# Changes at a nanobody interface on a LytTR-family regulator

The target was a transcriptional regulator of the LytTR family from Chitinophaga; the chain modelled may be only one domain of it. Proteins of this family typically use the LytTR domain to bind DNA. The binder was a nanobody, a single antibody domain that reaches its target mainly through three loops, CDR1, CDR2 and CDR3.

Structures and binding changes alike were computed, and no measurement has confirmed them.

Target sequence: MYEHILDKPILLPHKGNIYKPVILRDIIYAKVDGAYIVIKYVNGSTVPFELSMSRLQEMLPPTHFCRISRNYLVSITHIDFLEKNNHTITISKESLPLSENFRKEFYARYLLPV

Starting nanobody: QVQLVESGGGLVQAGGSLRLSCAASGYTSSIFQMGWFRQAPGKEREGVAAMFLARGNTLYADSVKGRFTISRDKGKNTVYLQMDSLKPEDTATYYCAAKVASGGGLPEQHWGQGTQVTVSS

The predicted pose of the binder on its target:
């Protein structure tokens, strides 16, 4: 049952040979920042990791984590507002665009039509 | 295979209440969202309420906000729709629905058989 899927930890490469555990429920979003992925947590902190967005996406459950643009992957259940008319997602008090190429797969995760 | 069975429909007076239940069975380990749709005769099926199972986040149609509540039993494959302050325009067949994770494609949507709710004035 998917009710516990966000309680699982994953190990992500932080720096050199150092790996950090990340609990999926704590992830707000991941952002591309040069050669790094920066993960923002529910407590407001950010931590860089040495992996690609594509690799991170493969490690996360696709039902709950979705790309919204080339630079952002978000935790769907932490989204506060979705503004359909201007294609904007509000998450953790930040306003992020839902880019055209990502809209179909993003909305496919919702039972109710937008 | 995922199977959804609704119960709790019936006839009720305007202003009354009903509670619908939906039990999921079969391959339920891949269900990540459950909810309710309704369809009145001659109208298109419309979404009513939904819940993401992992965090319990809910979403409601504007027409039912404040009157309907989706809920679930933890650790069980059952969701409920509590319908309060019912109106004649709530009369419809109510369908349980589930979003099911797919191994490589978009999530699949599964439907129950429906249960009739009739609200008389």
């Amino acid at each position: 049952m998917y009710e516990h899927i966000l309680d699982k930890p994953i190990l992500l490469p932080h720096k050199g040979n150092i790996y950090k555990p990340v609990i999926l429920r704590d992830i707000i979003y991941a952002k591309v920042d040069g050669a790094y992925i920066v993960i923002k947590y529910v407590n407001g902190s950010t931590v860089p990791f040495e992996l690609s967005m594509s690799r991170l996406q493969e490690m996360l459950p696709p039902t709950h984590f979705c790309r919204i643009s080339r630079n952002y992957l978000v935790s769907i259940t932490h989204i506060d507002f979705l503004e359909k008319n201007n294609h904007t997602i509000t998450i953790s008090k930040e306003s992020l665009p839902l880019s055209e190429n990502f809209r179909k797969e993003f909305y496919a995760r919702y039972l109710l039509p937008v | 295979q995922v199977q959804l069975v609704e119960s709790g429909g019936g006839l009720v007076q305007a202003g009354g209440s009903l509670r619908l239940s939906c039990a999921a069975s079969g391959y339920t380990s891949s269900i990540f969202q459950m909810g309710w749709f309704r369809q009145a005769p001659g109208k298109e099926r419309e979404g009513v309420a939904a819940m993401f199972l992992a965090r319990g986040n809910t979403l409601y149609a504007d027409s039912v906000k404040g009157r309907f509540t989706i809920s679930r039993d933890k650790g069980k494959n059952t969701v409920y729709l509590q319908m309060d302050s019912l109106k004649p325009e709530d009369t419809a067949t109510y369908y349980c629905a589930a979003k099911v994770a797919s191994g490589g494609g978009l999530p699949e949507q599964h439907w129950g058989q429906g249960t009739q709710v009739t609200v008389s004035s």

Both chains are numbered sequentially from their first residue, so the nanobody numbers do not follow an antibody scheme.

The starting design was modelled against three stretches of the target: its first few residues, the segment from Thr63 to Asp80, and its C-terminal end from Glu105 onward. In CDR1, the binder's Phe32 lay against target residues Tyr2, Thr63, His64 and Arg109, while Gln33 hydrogen-bonded to the backbone of Arg109 and Leu111. In CDR2, Phe52 packed against Ile76, Thr77 and Tyr110, and Arg55 and Asn57 both hydrogen-bonded to the backbone of Thr77. CDR3 covered parts of the C-terminal end, and Arg72 in the framework formed a salt bridge with the target's Glu3. This design was the first reference. Each mutant below was compared with the reference of its moment, which was replaced only when a mutant was predicted to bind better.

## p.Phe32Leu

The first change replaced an aromatic side chain with a smaller aliphatic one in CDR1. Phe32 had packed against the target's Tyr2, Thr63, His64 and Arg109. With p.Phe32Leu in place, the binder was predicted to underperform the reference by a wide margin. The model gave no reliable placement for Leu32, so its contacts could not be read. The likely reason is the loss of the flat aromatic ring, which had served several neighbours at once.

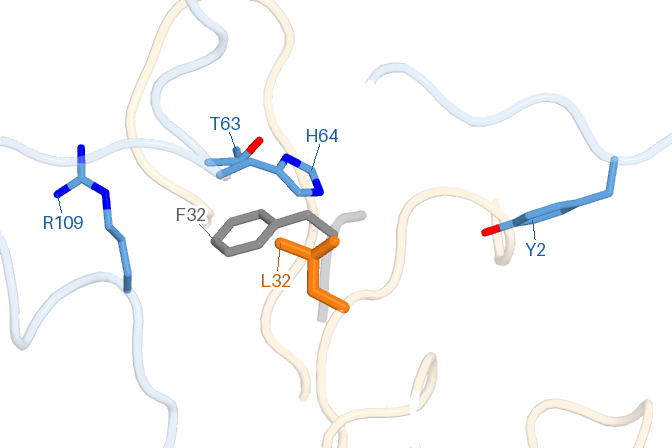
Close-up of p.Phe32Leu with the target's Tyr2, Thr63, His64 and Arg109; the old side chain is gray, the new one orange and the target's residues blue. In every panel, a dashed line is a polar contact in that particular model; only those that persist from model to model count as bonds in the text.

## p.Ile31Leu, p.Phe32Leu and p.Gln109Phe

This mutant kept the same leucine at position 32 and added two changes. Ile31 had made only light contact with the target's Met1 and Tyr2, and Gln109 in CDR3 had packed against Leu111. Were the three changes adopted together, the target was expected to be held much more weakly than by the reference. Again the binding pose was too uncertain to interpret. Losing the aromatic ring at position 32 may have contributed here too, but the trial could not separate the three effects.

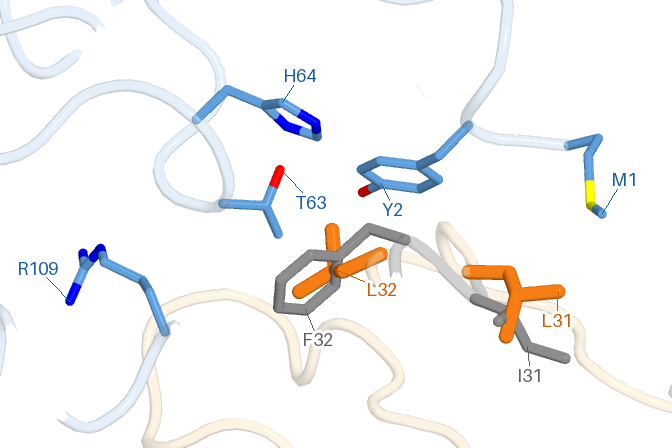
Close-up of p.Ile31Leu and p.Phe32Leu, laid onto the reference's pose, with the target's Met1, Tyr2, Thr63, His64 and Arg109.

## p.Phe32Asp

Here the same phenylalanine, with its packing against Tyr2, Thr63, His64 and Arg109, gave way to a short, negatively charged side chain. One might ask whether an acid would pair with the target's Arg109. Predicted effect of p.Phe32Asp on binding to the target: sharply downward. No dependable contacts were modelled for Asp32, and so no evidence of such a pairing emerged. Asp, like Leu, lacks the aromatic surface that Phe32 had offered, which probably matters more than the opposite charge nearby.

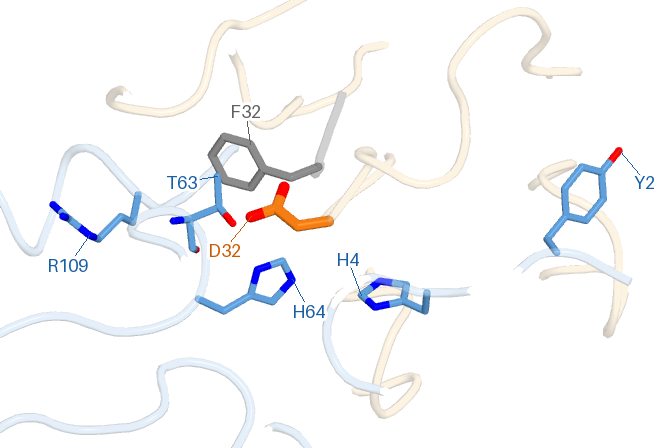
Close-up of p.Phe32Asp with the target's Tyr2, His4, Thr63, His64 and Arg109.

## p.Arg55Ile

Arg55 in CDR2 packed against the target's Leu6, Thr77 and His78 and hydrogen-bonded to the backbone of Thr77. It also sat near Arg25, a residue of like charge, so a neutral replacement would remove some repulsion. Against the target, the p.Arg55Ile mutant was predicted to perform worse than the reference. Ile55 still packed against Leu6 and Thr77, but the hydrogen bond and the contact with His78 were gone. An aliphatic side chain cannot make that hydrogen bond, and relief from Arg25 apparently did not compensate.

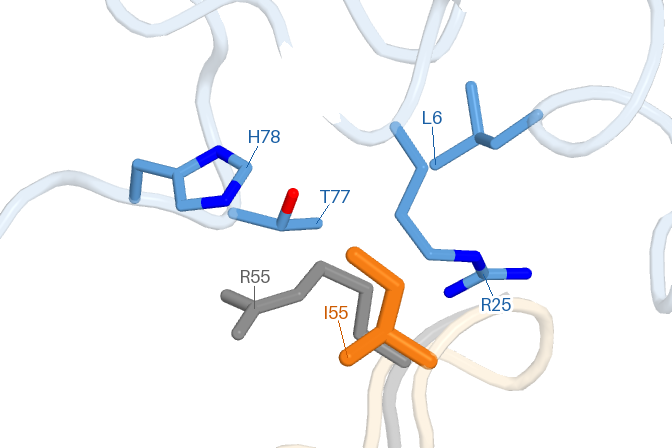
Close-up of p.Arg55Ile with the target's Leu6, Arg25, Thr77 and His78.

## p.Leu53Tyr

Leu53, also in CDR2, had packed against the target's Met1. The change brought in a larger aromatic side chain with a polar hydroxyl. With p.Leu53Tyr in place, the binder was modelled as falling far short of the reference. Tyr53 found no lasting contact and the whole pose shifted. Gln109 gained contacts with Leu112, and Pro107 with Thr63, while Phe32 lost Tyr2, and Gln33 lost both Tyr110 and its hydrogen bond to the backbone of Arg109. The bulkier side chain probably did not suit the space leucine had filled.

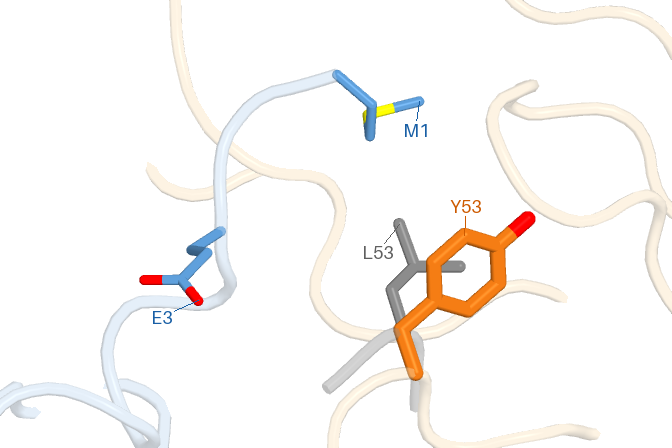
Close-up of p.Leu53Tyr with the target's Met1 and Glu3.

## p.Ser30Met

Ser30 lay at the edge of CDR1, in slight contact with the target's Tyr2. Methionine offered a longer, hydrophobic side chain there. Should p.Ser30Met be adopted, the computed expectation was that the target would be held about equally tightly. Met30 did pack against Tyr2, yet Phe32 lost its contact with Arg109. The gain and the loss may have roughly cancelled. The reference was left as it was.

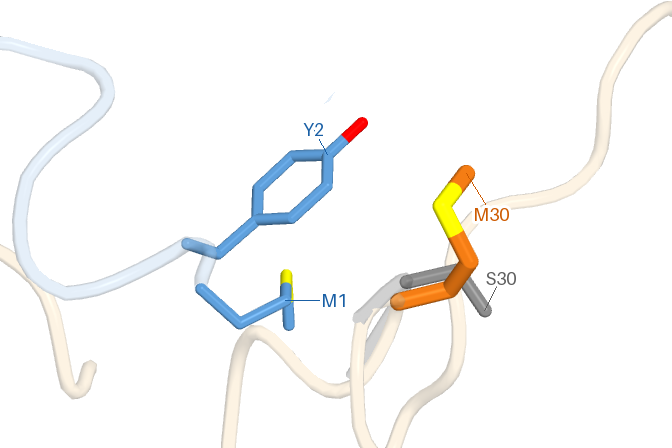
Close-up of p.Ser30Met with the target's Met1 and Tyr2.

## p.Ser29His, p.Phe32Tyr and p.Met34Val

Three CDR1 changes came together. Ser29 had brushed the target's Met1 and Tyr2, Met34 had brushed Leu111, and Phe32 had its familiar packing against Tyr2, Thr63, His64 and Arg109. Predicted direction of binding for the combined mutant: upward. Tyr32 kept all of that packing and added a hydrogen bond to the backbone of Arg109, while His29 and Val34 still made only light contact. Elsewhere, Lys99 gained contacts with Tyr110, including a hydrogen bond to its backbone, and Gln109 gained one to the backbone of Leu112. Gln33 lost its bond to the backbone of Arg109, and Ala50 its packing against Leu111 and Leu112.

The tyrosine hydroxyl is a plausible contributor, since it adds polarity while keeping the ring, but no mutant tested it alone. All three changes were carried forward into a new reference.

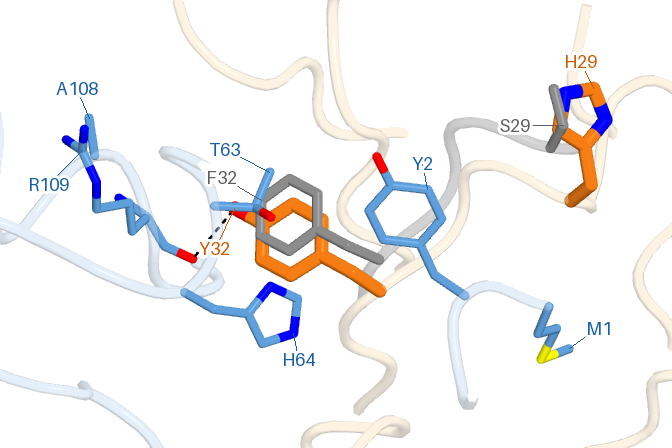
Close-up of p.Ser29His and p.Phe32Tyr with the target's Met1, Tyr2, Thr63, His64, Ala108 and Arg109.

## p.Ala54Asn, p.Arg55Leu and p.Lys99Leu

In the new reference, Ala54 packed against the target's Leu6, and its backbone hydrogen-bonded to Arg25. Arg55 hydrogen-bonded to His78 as well as to the backbone of Thr77. Lys99 in CDR3 hydrogen-bonded to the backbone of Ala108 and Tyr110 and packed against Tyr110 and Leu111. Against the target, the mutant with all three changes was predicted to perform far worse than the reference. No trustworthy pose was available to show why. Two leucines replaced side chains that had been hydrogen-bonding, a likely cost, though the share of each change remained unknown.

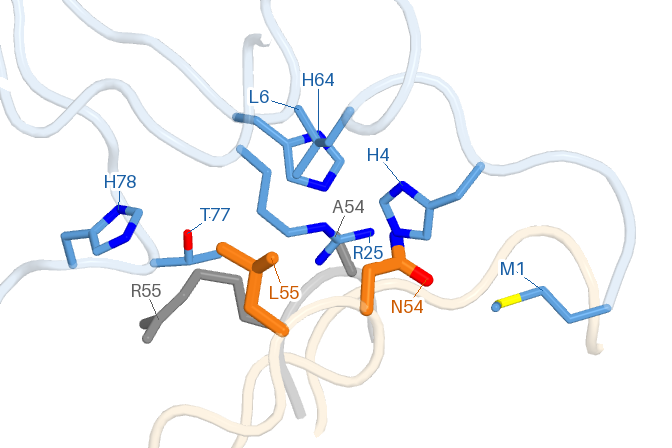
Close-up of p.Ala54Asn and p.Arg55Leu with the target's Met1, His4, Leu6, Arg25, His64, Thr77 and His78.

## p.Ser30Asp, p.Tyr32Trp and p.Leu106Phe

Ser30 still touched the target's Tyr2 lightly, Tyr32 combined its packing with the hydrogen bond to the backbone of Arg109, and Leu106 in CDR3 packed against Ala108. With these three changes in place, the binder was predicted to trail the reference badly. Trp32 retained the packing but not the hydrogen bond, although Gln33 regained one to the same backbone. Phe106 left Ala108 for Pro62, Thr63 and Arg109. The contacts do not explain so large a drop, nor which change caused it.

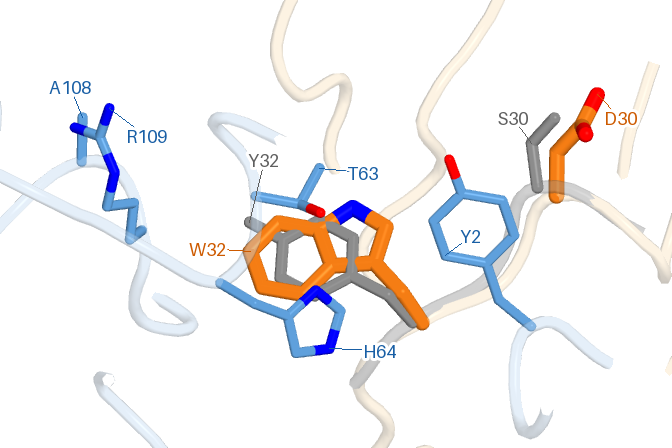
Close-up of p.Ser30Asp and p.Tyr32Trp with the target's Tyr2, Thr63, His64, Ala108 and Arg109.

## p.Phe52Tyr, p.Asn57Tyr and p.Leu59Ile

All three changes fell in CDR2. Phe52 packed against the target's Ile76, Thr77 and Tyr110, Asn57 packed against Thr77 and hydrogen-bonded to its backbone, and Leu59 packed against Tyr110. Were the set adopted, the target was expected to be held much more weakly. The modelled pose was too unsure to yield contacts. Adding two bulky tyrosines to a closely packed loop may have been disruptive, but the result cannot be assigned to any one position.

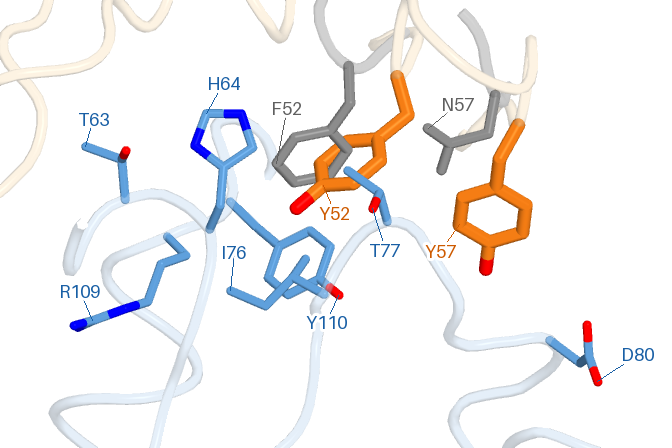
Close-up of p.Phe52Tyr and p.Asn57Tyr with the target's Thr63, His64, Ile76, Thr77, Asp80, Arg109 and Tyr110.

## p.Val34Met, p.Arg55Leu and p.Lys99Leu

This mutant returned methionine to position 34, where Val34 had touched the target's Leu111 only lightly, and again put leucine at 55 and 99, in place of the hydrogen-bonding Arg55 and Lys99. Predicted direction of binding: strongly downward. Leu55 kept only its packing against Thr77, and Leu99 kept Tyr110 and Leu111 without the hydrogen bonds. Met34 packed against Met1. Gln33 regained its bond to the backbone of Arg109, but Tyr32 and Gln109 lost theirs to the target's backbone. The loss of polar contacts is the likeliest theme, shared among changes that were not separated here.

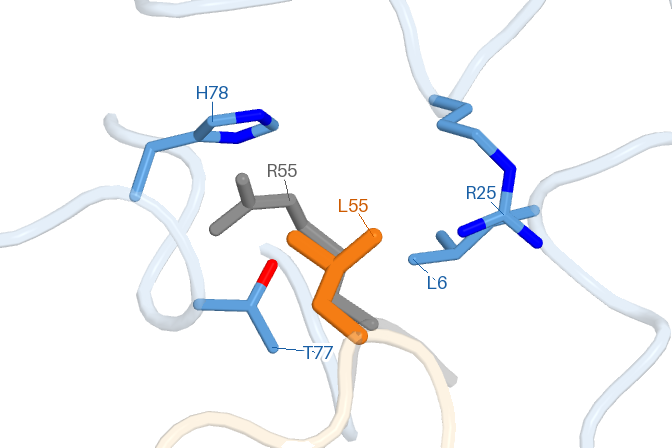
Close-up of p.Arg55Leu with the target's Leu6, Arg25, Thr77 and His78.

## p.Ala101Leu

Ala101, a small CDR3 residue, packed against the target's Tyr2. Leucine would extend the hydrophobic surface. Against the target, the p.Ala101Leu mutant was predicted to perform worse than the reference. Leu101 did reach both Tyr2 and Thr63, and Ile31 gained packing against Met1, but Arg55 lost its hydrogen bond to His78. The extra bulk may have disturbed the surrounding fit, at a cost greater than the added contact.

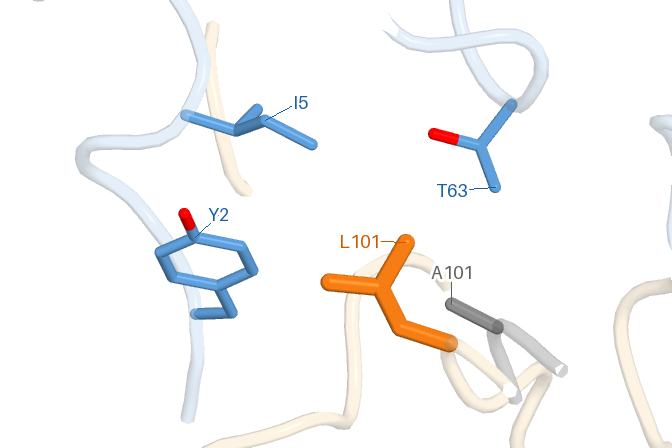
Close-up of p.Ala101Leu with the target's Tyr2, Ile5 and Thr63.

## p.Lys99Leu

This change, already seen in company, was now made alone. Lys99 hydrogen-bonded to the backbone of the target's Ala108 and Tyr110 while packing against Tyr110 and Leu111. With p.Lys99Leu in place, the binder was predicted to do far worse than the reference. Leu99 preserved the packing but lost both hydrogen bonds. Tyr32 also lost its bond to the backbone of Arg109, though Gln33 gained one there. Leucine cannot replace the polar role of lysine, which is the probable reason.

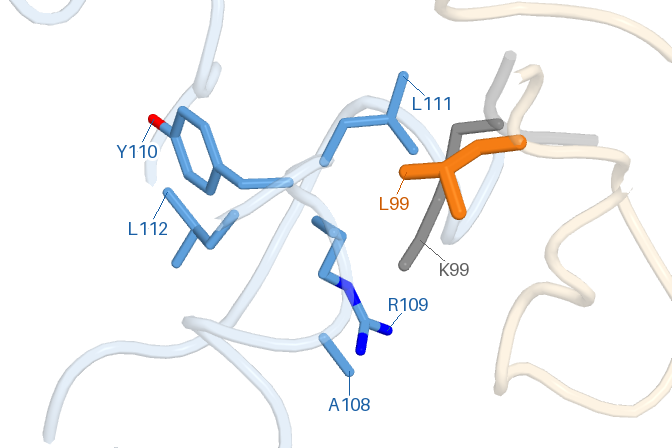
Close-up of p.Lys99Leu with the target's Ala108, Arg109, Tyr110, Leu111 and Leu112.

## p.Gly35Asp, p.Arg55Lys and p.Ala97Gln

Gly35 and Ala97 each made slight contact with the target's Leu111, and Arg55 held its usual place beside Leu6, Thr77 and His78. Lysine would keep the positive charge at 55, while the other two changes brought larger, polar side chains. If all three were adopted, the target was expected to be held much less tightly. The pose could not be modelled with confidence. Placing a charge near the hydrophobic Leu111 is one possible cause, but the effect of lysine at 55 stayed hidden within the group.

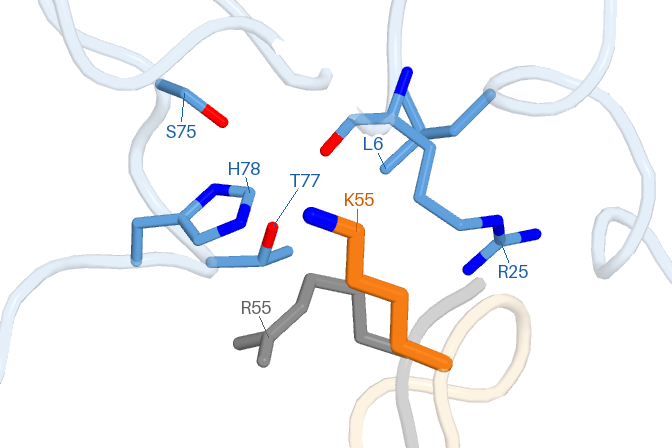
Close-up of p.Arg55Lys, laid onto the reference's pose, with the target's Leu6, Arg25, Ser75, Thr77 and His78.

## p.Ser30Ile, p.Tyr32Thr and p.Ala54Val

Ser30 made its light contact with the target's Tyr2, Tyr32 its packing and hydrogen bond, and Ala54 its packing against Leu6 along with a backbone hydrogen bond to Arg25. Predicted direction of binding for the three changes together: steeply downward. Thr32 reached only Thr63 and His64, Ile30 made no lasting contact, and Val54 packed against Leu6 and His64. Ile31 and Ala101 both lost contacts with Tyr2. The missing aromatic ring at position 32 is again a reasonable suspect, though not an isolated one.

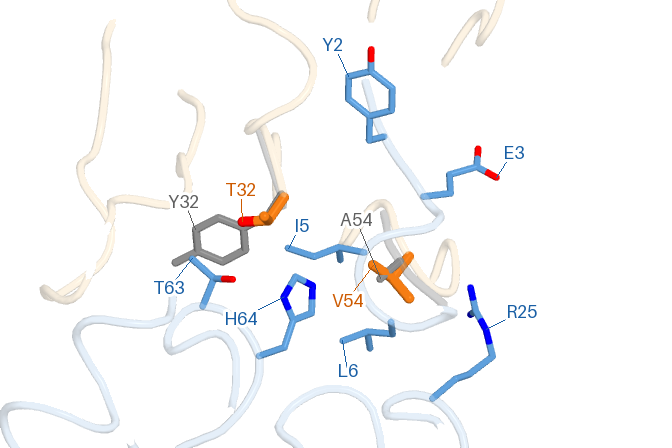
Close-up of p.Tyr32Thr and p.Ala54Val with the target's Tyr2, Glu3, Ile5, Leu6, Arg25, Thr63 and His64.

## p.Phe52Leu

Phe52 packed against the target's Ile76, Thr77 and Tyr110, and was now replaced on its own by a smaller aliphatic residue. Against the target, the p.Phe52Leu mutant was predicted to perform far worse than the reference. Leu52 kept only Thr77. Arg55 also lost its hydrogen bond to His78, and Lys99 its bond to the backbone of Tyr110. The smaller side chain probably could not fill the space the aromatic ring had occupied.

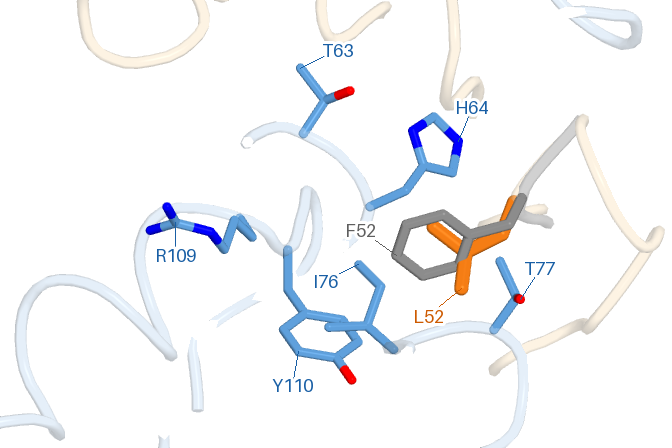
Close-up of p.Phe52Leu with the target's Thr63, His64, Ile76, Thr77, Arg109 and Tyr110.

## p.Asn57Arg

Asn57 packed against the target's Thr77 and hydrogen-bonded to its backbone. Arginine is longer and positively charged. With p.Asn57Arg in place, the binder was predicted to outperform the reference. Arg57 still packed against Thr77, but now hydrogen-bonded to the backbone of Ile79 and Asp80 instead. Some contacts disappeared: Ile31 and Ala54 lost backbone hydrogen bonds to Tyr2 and Arg25, and Leu53 its packing against Met1. The longer side chain's reach to a further stretch of backbone probably outweighed them. This change was carried forward.

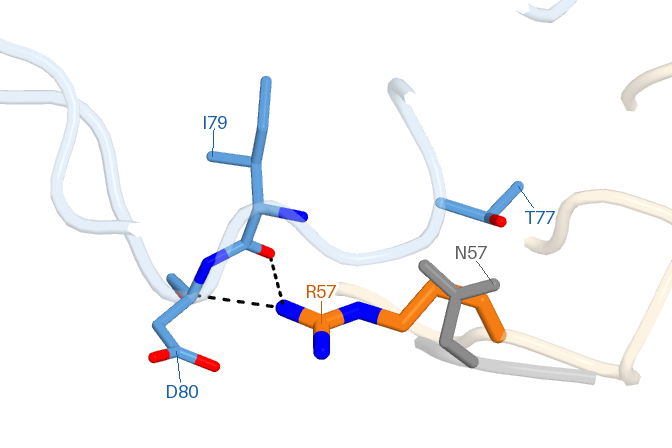
Close-up of p.Asn57Arg with the target's Thr77, Ile79 and Asp80.

## The final design

The best design of the run carried p.Ser29His, p.Phe32Tyr, p.Met34Val and p.Asn57Arg, and was predicted to bind better than the starting nanobody. Its interface was modelled with confidence.

Final nanobody: QVQLVESGGGLVQAGGSLRLSCAASGYTHSIYQVGWFRQAPGKEREGVAAMFLARGRTLYADSVKGRFTISRDKGKNTVYLQMDSLKPEDTATYYCAAKVASGGGLPEQHWGQGTQVTVSS

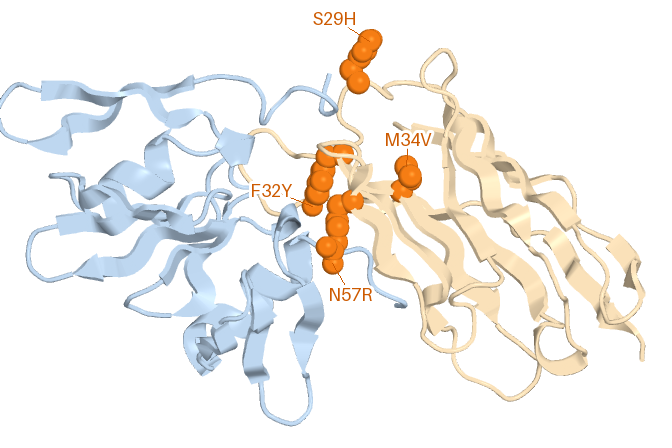
The whole final complex, with the target in pale blue, the binder in pale orange and the side chains that differ from the start as orange spheres.

## What this target wants from a binder

The predictions favored an aromatic residue at binder position 32, against the target's Tyr2, Thr63 and His64. Leucine and aspartate each failed there alone. Tyrosine belonged to a group that improved the prediction, whereas tryptophan belonged to one that did not, so tyrosine is the better-supported choice without being proven. Position 52 favored phenylalanine beside Ile76, Thr77 and Tyr110: leucine alone was costly, and tyrosine was tried only in an unsuccessful group.

Around these rings, the predictions favored long polar side chains that reach the target's backbone. Lys99 served Ala108 and Tyr110, and replacing it with leucine was very costly even alone. Arg55 served Thr77; isoleucine alone was worse, while leucine and lysine appeared only in groups that fared badly. Arg57, reaching Ile79 and Asp80, was the clearest single gain.

Size needed care. Leu53 did not tolerate tyrosine, and Ala101 was better left small, even though leucine there made more contact. Position 30 was more forgiving, at least of methionine. The pattern to avoid was trading a hydrogen-bonding side chain for a greasy one, or an aromatic for something smaller, on the strength of packing alone. These remain computed preferences, and measurement would have to test them.